The target is a spore coat protein from the Bacillaceae. Its binding site is a largely helical surface with adjoining loops, and the binder is a nanobody of 116 residues.

Target sequence: MERLPAIDLGLMSEHLAAHEGELCKLNMYFAIANSSQLKNILKLQSNVMYAHVLVMLALINPYHQQPVKLPSMDNTHSDQNVKHSTATKNDKWIATEAHTSAKSMANDNFISALMMQDQHVRDIHVEMALQQLKIQENYEDFLKNMGWTFVPYTTSEEQLNTYYHFQQLFNR

Starting binder sequence: QLQLVESGGGLVQAGGSLRLSCTASGSSDLMGWFRQGPGKEREFVAYILILINFTYYADSVKGRFTISRDNAKNTLYLQMNSLKSEDTAVYYCAAADGINIRKKVWGKGTRVTVSS

Folding the sequences together gives this model.
């Protein structure tokens, strides 16, 4: 790896510090949580985030000479399709907080990618953001399956009204 | 609490191969190998994050060493091929406590000597 732009190094330093704190928090949540589904998501996030740490350290090391890659997440979510109804009171607030935190980390990674000057560093941080997006989707699915979130839907009429308004606007 | 026992070290000629084993008393999601050469600091060799099937290698060993795990035996392996004299070191197994990757447990080490 050649020299880094100073902003790329500074942003990764901030992300590494945030990862230390988040990994500690996830460990505490794992010890407290009761639902096996929630524990599996916490474990997945912890593993993925440690891989992010290793990749960022490789990107920072000026003597690292090999391409770095993030892990694949293609198969880790699709194996969990069983609803669990025996979660405890702690599971709701843990899942809610972890869901919000994963969204924030996805956003932080995208914002950093916009500011980064090295293309490879940028591409890695976009991928890191997308991995946190997948993680927050796991927490969201858990919350929905447990009935702990409210998702109201619009009507077809409201959708059509919106469609025609903008269709007309962009077609004159 | 978690205990790690390395084995498989020994004397081997340059260009040769050796497989190290590390038996764990329990499960861990992060396991790895480190080494300490004569008069040197302990250095990273390889990691495996088992849940997500992610392996990561030091540049000096990539392409020559392979980390793997036998889940049924709770055993971590390091297959070392194309050994060089600079690979001479005490090799340590390390494992994180569950998802707490900030805390690592270390084995006692196994000696590998590569002769020219």
């Amino acid at each position: 790896m050649e020299r880094l732009p100073a902003i790329d190094l500074g942003l990764m330093s901030e992300h590494l510090a945030a990862h230390e704190g988040e990994l500690c928090k996830l460990n505490m949540y794992f010890a407290i949580a009761n639902s096996s589904q929630l524990k599996n998501i916490l474990k997945l996030q912890s593993n993925v985030m440690y891989a992010h740490v290793l990749v960022m350290l490789a990107l920072i090391n000026p003597y690292h000479q090999q391409p770095v890659k993030l892990p694949s997440m293609d198969n880790t979510h699709s194996d969990q399709n069983v609803k669990h109804s025996t979660a405890t009171k702690n599971d709701k607030w843990i899942a809610t907080e972890a869901h919000t935190s994963a969204k924030s980390m996805a956003n932080d990674n995208f914002i950093s990618a916009l500011m980064m000057q090295d293309q490879h560093v940028r591409d890695i941080h976009v991928e890191m953001a997308l991995q946190q997006l997948k993680i927050q989707e796991n927490y969201e699915d858990f919350l929905k399956n447990m009935g702990w979130t409210f998702v109201p839907y619009t009507t077809s009429e409201e959708q059509l009204n919106t469609y025609y308004h903008f269709q007309q606007l962009f077609n004159r | 609490q978690l205990q790690l026992v390395e084995s498989g070290g020994g004397l081997v000629q340059a260009g040769g191969s050796l497989r190290l084993s590390c038996t764990a008393s329990g499960s861990s999601d992060l396991m790895g190998w480190f080494r300490q050469g004569p008069g040197k600091e302990r250095e990273f060799v390889a990691y495996i994050l088992i849940l997500i099937n992610f392996t990561y290698y030091a540049d000096s060993v990539k392409g020559r060493f392979t980390i793997s795990r036998d889940n049924a035996k709770n055993t971590l392996y390091l297959q070392m091929n194309s050994l060089k004299s600079e690979d001479t070191a005490v090799y340590y197994c390390a494992a994180a406590d569950g998802i707490n990757i900030r805390k690592k447990v270390w084995g006692k080490g196994t000696r590998v000597t590569v002769s020219s």

Numbering is sequential along each chain and follows no antibody scheme. The target's helices present Asn27, Phe30 and a stretch from Leu42 to Ala58, while its loops contribute Asn61, His64, Gln66, Pro71 and Thr76. All structures and binding effects described here are computed, not measured. Each mutant is made from and compared with the working design, the best binder up to that point.

## Mutant 1: L30F/L49Q

If tested, L30F/L49Q is expected to fall behind the starting design, which is kept. Binder Leu30 lies against target Tyr50, and binder Leu49 against target Asn47, Tyr50 and Ala51. The mutant cannot be placed reliably on the target. A bulkier ring and a polar amide may both fit this shared patch less well than leucine.

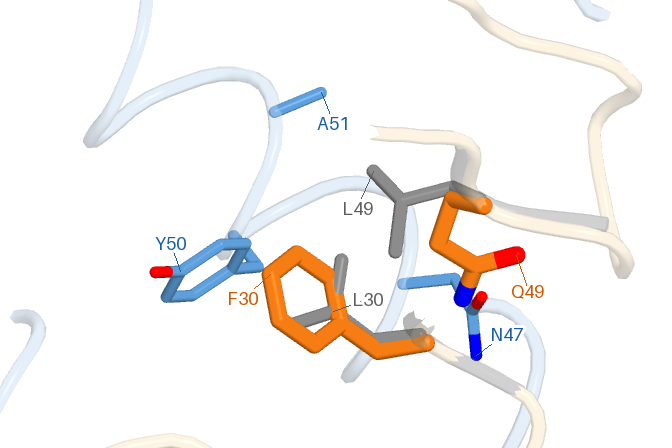
L30F/L49Q laid onto the earlier pose, with old side chains gray, new ones orange and target Asn47, Tyr50 and Ala51 blue. Dashes in these pictures mark polar contacts in a single prediction; the discussion ignores those that don't recur across predictions.

## Mutant 2: D29R/I99V

According to the structural model, D29R/I99V greatly decreases binding, and the pair is dropped. Binder Asp29 forms a salt bridge with target Lys43, while binder Ile99 sits among target Asn27, Phe30, Lys43 and Ser46. No dependable complex emerges for the mutant. Arginine would bring like charges together, and valine may be too short to fill the space that isoleucine occupies.

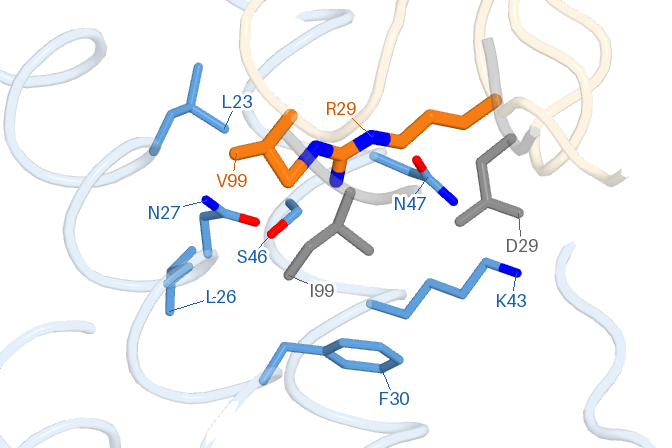
D29R/I99V beside target Asn27, Phe30, Lys43 and Ser46.

## Mutant 3: L49T/L51N

The binder is altered by L49T/L51N, and its predicted grip loosens sharply. The two leucines cover target Lys43, Leu44, Asn47, Tyr50 and Ala51 along one helix. Where their replacements would sit is uncertain, but smaller polar side chains probably sacrifice nonpolar packing. Both leucines stay.

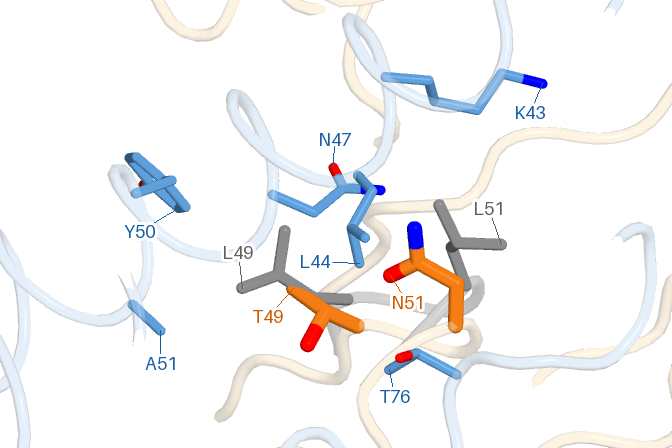
L49T/L51N with target Lys43, Leu44, Asn47, Tyr50 and Ala51.

## Mutant 4: D97E/N100V

Computed affinity following D97E/N100V is higher, and this mutant becomes the working design. Binder position 97 makes no stable contact with either side chain. Binder Asn100 touches target Asn27, whereas valine turns to target Ser46 and Tyr50, plausibly offering the ring a nonpolar partner. Binder Ile101 shifts from target Tyr50 to Asn27, and the salt bridge from binder Arg102 to target Glu20 is lost. Neither substitution can be credited alone.

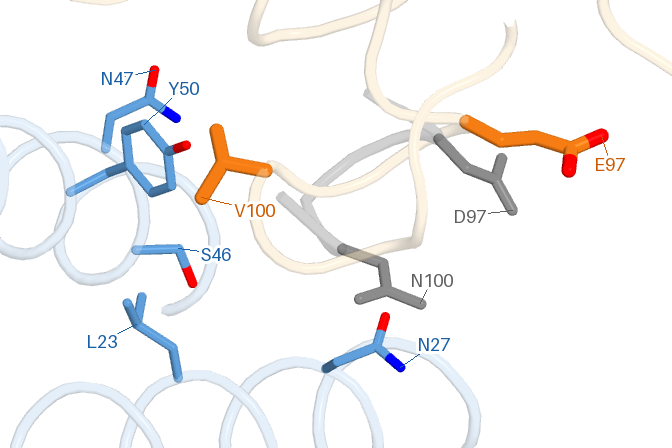
D97E/N100V near target Asn27, Ser46 and Tyr50.

## Mutant 5: Y56I/I101S

For Y56I/I101S, predicted binding moves downward, so the working design stands. Binder Tyr56 reaches target Ala58 and His64, but isoleucine meets only target Leu54. Serine at binder position 101 gives up the contacts with target Leu23 and Asn27. Binder Ile99 also leaves target Asn27, Phe30 and Ser46 for Tyr50, suggesting that its loop has been displaced.

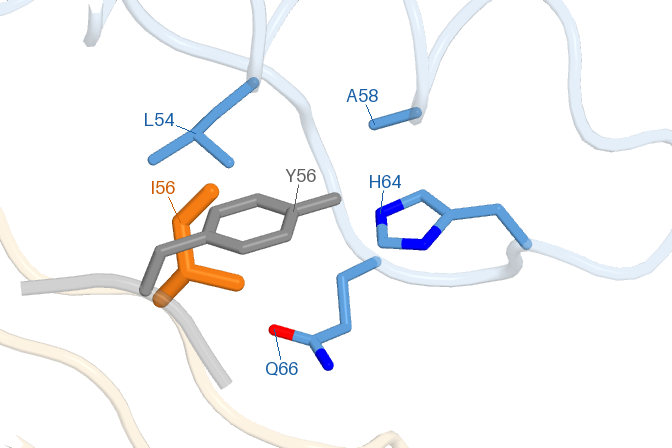
Y56I with target Leu54, Ala58, His64 and Gln66.

## Mutant 6: N53P/V100G

With N53P/V100G in place, the binder is predicted to underperform the working design by a wide margin, and the pair is set aside. Binder Asn53 has no stable partner, while binder Val100 rests on target Ser46 and Tyr50. The mutant's binding mode is unresolved. Glycine removes the valine side chain and may loosen the loop, although an effect of proline cannot be separated out.

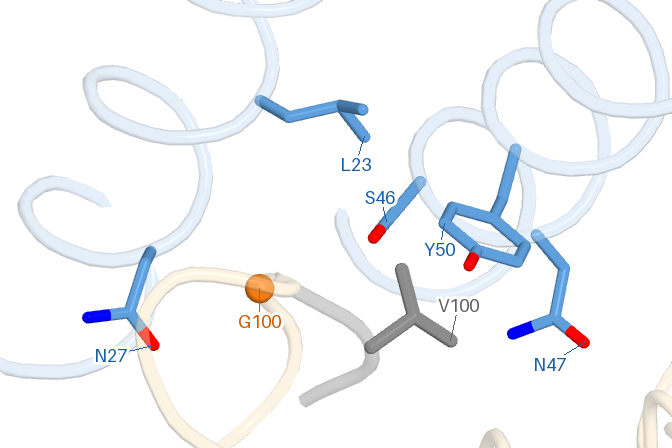
V100G near target Asn27, Ser46 and Tyr50.

## Mutant 7: D29Q/R102Q

In a test, D29Q/R102Q would be expected to trail the working design, so it is not adopted. Binder Gln29 touches target Lys43 as aspartate does, but without a complementary charge. Binder Gln102 loses the arginine's contact with target Asn27, which binder Ile101 also leaves, and binder Asp59 loses its hydrogen bond to target Gln66. Any of these changes could contribute.

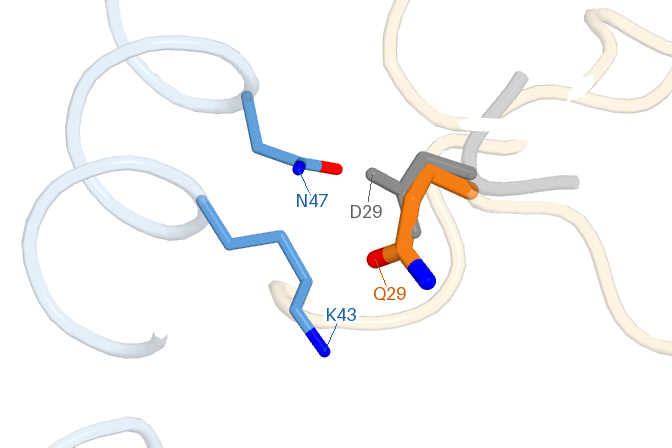
D29Q beside target Lys43 and Asn47.

## Mutant 8: G98V/V100D

The structural model indicates that G98V/V100D increases binding, and both substitutions are carried forward. Binder Gly98 has no lasting contact, but valine there lies against target Ser46, Asn47 and Tyr50. It takes over the patch vacated by binder position 100, where aspartate only grazes target Asn27. The patch may be better served from position 98, though the interface also shifts elsewhere: binder Tyr47 moves from target Leu54 to Tyr50, and binder Asp59 bonds to target Asn61 instead of Gln66.

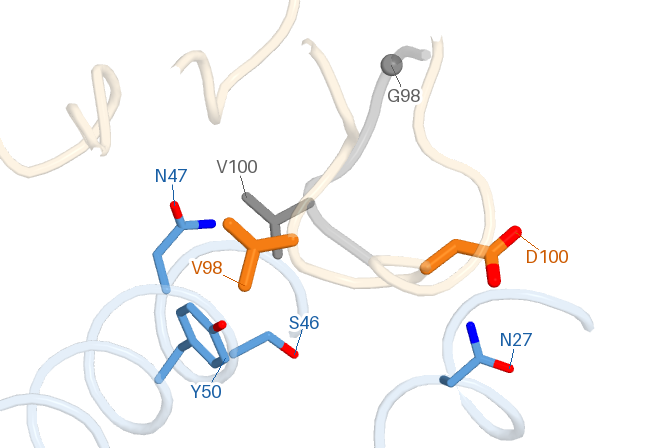
G98V/V100D, with the old binder laid onto the new pose, beside target Asn27, Ser46, Asn47 and Tyr50.

## Mutant 9: L30E/I99V

Introducing L30E/I99V greatly loosens the modelled grip, and neither substitution is kept. Binder Leu30 contacts target Tyr50. Binder Ile99 nestles among target Leu26, Asn27, Phe30 and Ser46, with a backbone hydrogen bond to that asparagine. The mutant finds no convincing placement. A charge beside the aromatic ring and an underfilled pocket are both plausible causes.

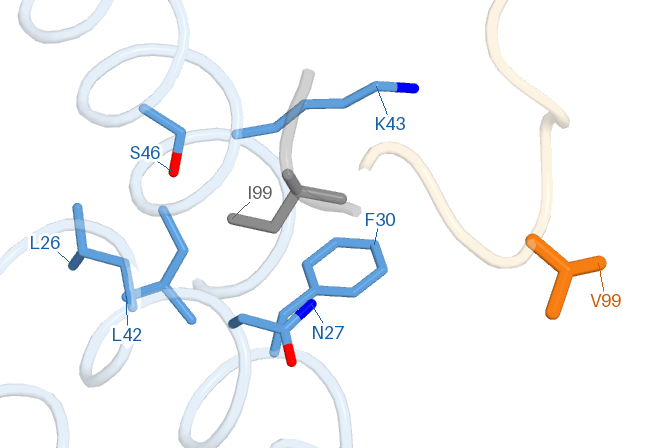
I99V laid onto the earlier pose, among target Leu26, Asn27, Phe30, Leu42, Lys43 and Ser46.

## Mutant 10: I50L/N53P

Predicted affinity after I50L/N53P turns out higher, making this the working design. Binder position 50 has no steady partner before or after, and binder Pro53 merely brushes target Pro71, where asparagine makes no lasting contact. Binder Phe54 loses target Ala51. The contacts do not explain the gain, although proline might help to preshape the loop.

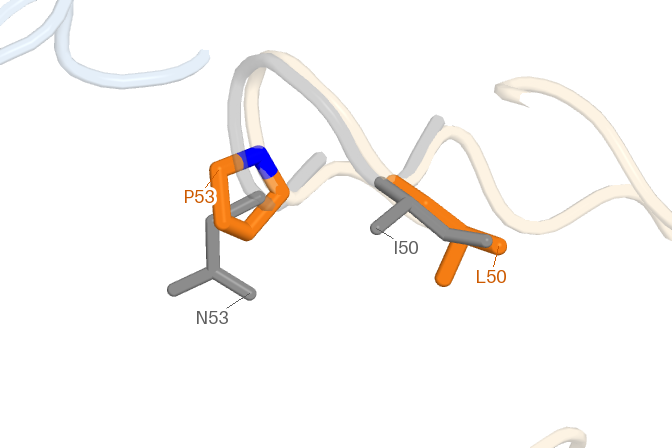
I50L/N53P, with no target residue close enough to be drawn.

## Mutant 11: I52Y/D100T

If tested, I52Y/D100T is predicted to finish far behind the working design, which is retained. Binder Ile52 fits among target Asn47, Val48, Pro71 and Thr76. Tyrosine loses the last of these but adds target Ala51, Met73 and Gln131, hydrogen bonding to that glutamine and to the backbone of target Pro71. At binder position 100, a backbone hydrogen bond to target Asn27 replaces the aspartate's bond. The added contacts may not repay the cost of burying a large polar ring or losing the carboxylate.

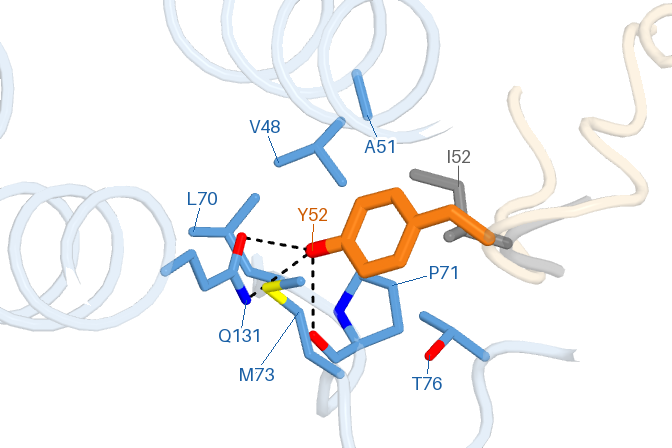
I52Y among target Val48, Ala51, Pro71, Met73, Thr76 and Gln131.

## Mutant 12: D100P/R102S

In the structural model, D100P/R102S decreases binding, and the mutant is discarded. Binder Pro100 touches target Phe30 but lacks the aspartate's hydrogen bond to target Asn27, and the backbone bond from binder Ile99 to that residue also disappears. Binder position 102 has no stable contact in either form. The lost hydrogen bonds offer a likely explanation.

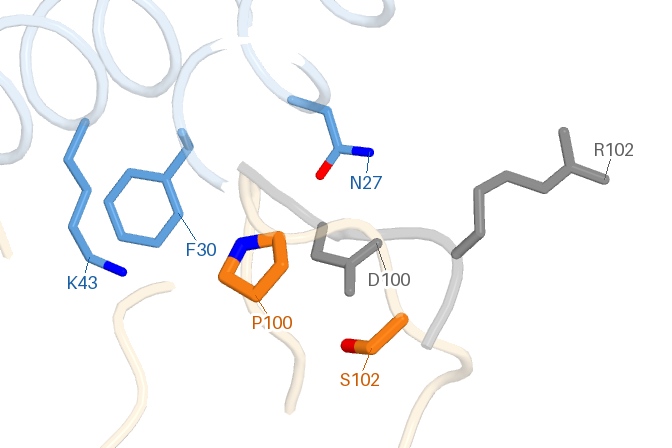
D100P/R102S near target Asn27, Phe30 and Lys43.

## Mutant 13: P53N/D100G

The binder receives P53N/D100G, and its computed hold becomes much weaker, so the working design is unchanged. Asparagine gives up the proline's marginal contact with target Pro71. Binder Gly100 bonds to target Asn27 through its backbone instead of a carboxylate, while binder Ile99 loses its own bond there. Both substitutions could make their loops more flexible and so costlier to order on binding.

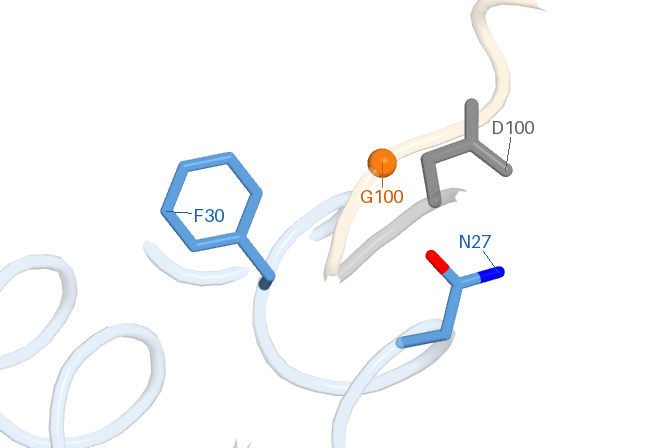
D100G beside target Asn27 and Phe30.

## Mutant 14: L30A/I101R

Modelled affinity following L30A/I101R is lower, and the pair is not retained. Binder Leu30 and Ile101 both lean on target Tyr50. Arginine keeps that contact, but alanine does not, and binder Tyr47 also leaves the ring. Although binder Leu49 now reaches it, the nonpolar enclosure of the tyrosine is probably poorer.

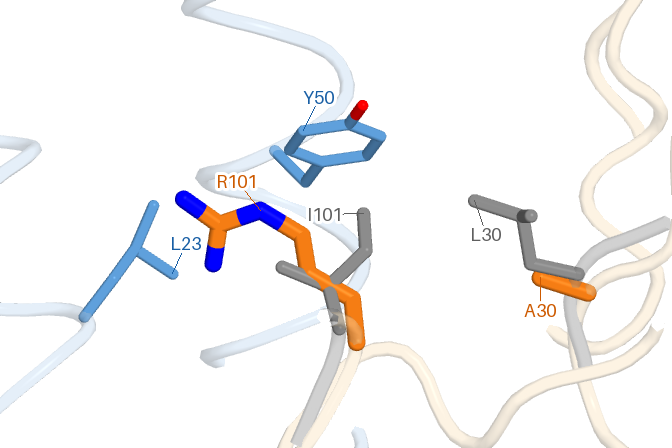
L30A/I101R with target Leu23 and Tyr50.

## Mutant 15: L49I/F54W

For L49I/F54W, the predicted direction of binding is steeply downward, and the working design stays. Binder Ile49 adds target Asn47 to the leucine's contact with target Ala51. Binder Trp54 keeps the phenylalanine's partners, target Leu54, Val55 and Pro71, and gains target Ala51 and a hydrogen bond to the backbone of target Lys69. However, binder Leu30 and Tyr47 lose target Tyr50, and binder Asp59 bonds to target His64 instead of Asn61. The new shapes may push the binder out of register.

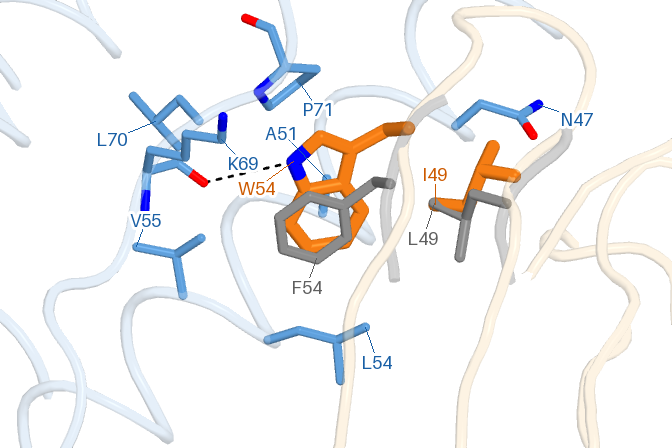
L49I/F54W among target Asn47, Ala51, Leu54, Val55, Lys69 and Pro71.

## Mutant 16: E97R/V98L

Carrying E97R/V98L, the binder is expected to perform far below the working design, and both substitutions are rejected. By this stage binder Glu97 forms a salt bridge with target Lys43, and binder Val98 covers target Ser46, Asn47 and Tyr50. The mutant yields no trustworthy complex. Arginine could repel the lysine, and leucine may be too long for the space against the helix.

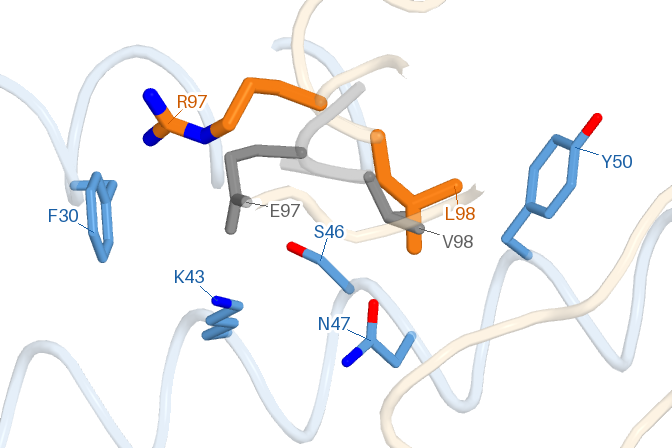
E97R/V98L near target Lys43, Ser46, Asn47 and Tyr50.

## Mutant 17: L51W/Y56D

Put to a test, L51W/Y56D is predicted to fall far short of the working design, which again stands. Binder Leu51 contacts target Asn47, and binder Tyr56 contacts target Leu54. The mutant's position on the target is undetermined. Tryptophan may crowd the helix, while aspartate would put a charge beside a nonpolar side chain.

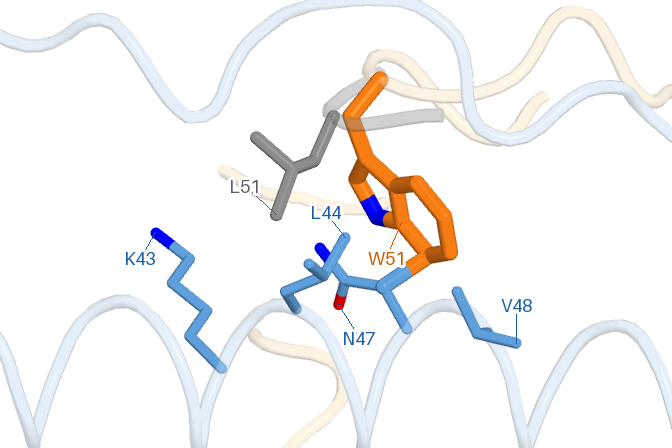
L51W beside target Lys43, Leu44, Asn47 and Val48.

## The resulting design

The best design overall is mutant 10, which carries I50L/N53P/D97E/G98V/N100D relative to the start. It is predicted to bind far better than the starting nanobody, and its interface is modelled with confidence.

Final binder sequence: QLQLVESGGGLVQAGGSLRLSCTASGSSDLMGWFRQGPGKEREFVAYILLLIPFTYYADSVKGRFTISRDNAKNTLYLQMNSLKSEDTAVYYCAAAEVIDIRKKVWGKGTRVTVSS

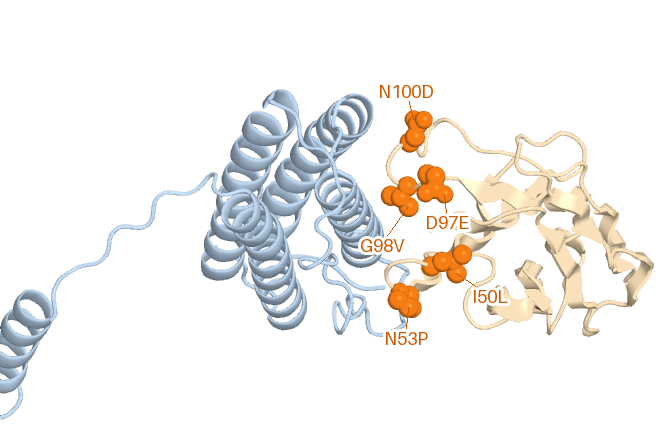
The whole final complex, with the target pale blue, the binder pale orange and the side chains that differ from the start as orange spheres.

Because the substitutions come in pairs, preferences at single positions are inferences. The predictions favor moderately sized nonpolar side chains along the target's helices. Binder Ile99 fills the pocket formed by target Leu26, Phe30, Leu42, Lys43 and Ser46, while binder Leu30, Tyr47, Val98 and Ile101 surround target Tyr50. Binder Leu49, Leu51 and Ile52, with the aromatic Phe54 and Tyr56, extend this cover from target Asn47 to Val55 and onto target Pro71.

Around that core, the predictions favor acidic residues with polar partners: binder Glu97 with target Lys43, and binder Asp29, Asp59 and Asp100 with target Asn47, Asn61 and Asn27, respectively. Binder Leu50 and Pro53 are favored as a pair, despite making little contact.

The predictions argue against arginine near target Lys43, glycine at binder position 100, and shorter or polar replacements in the nonpolar core. They also disfavor the mutants with larger aromatic side chains at binder positions 30, 51, 52 and 54, even where these add contacts.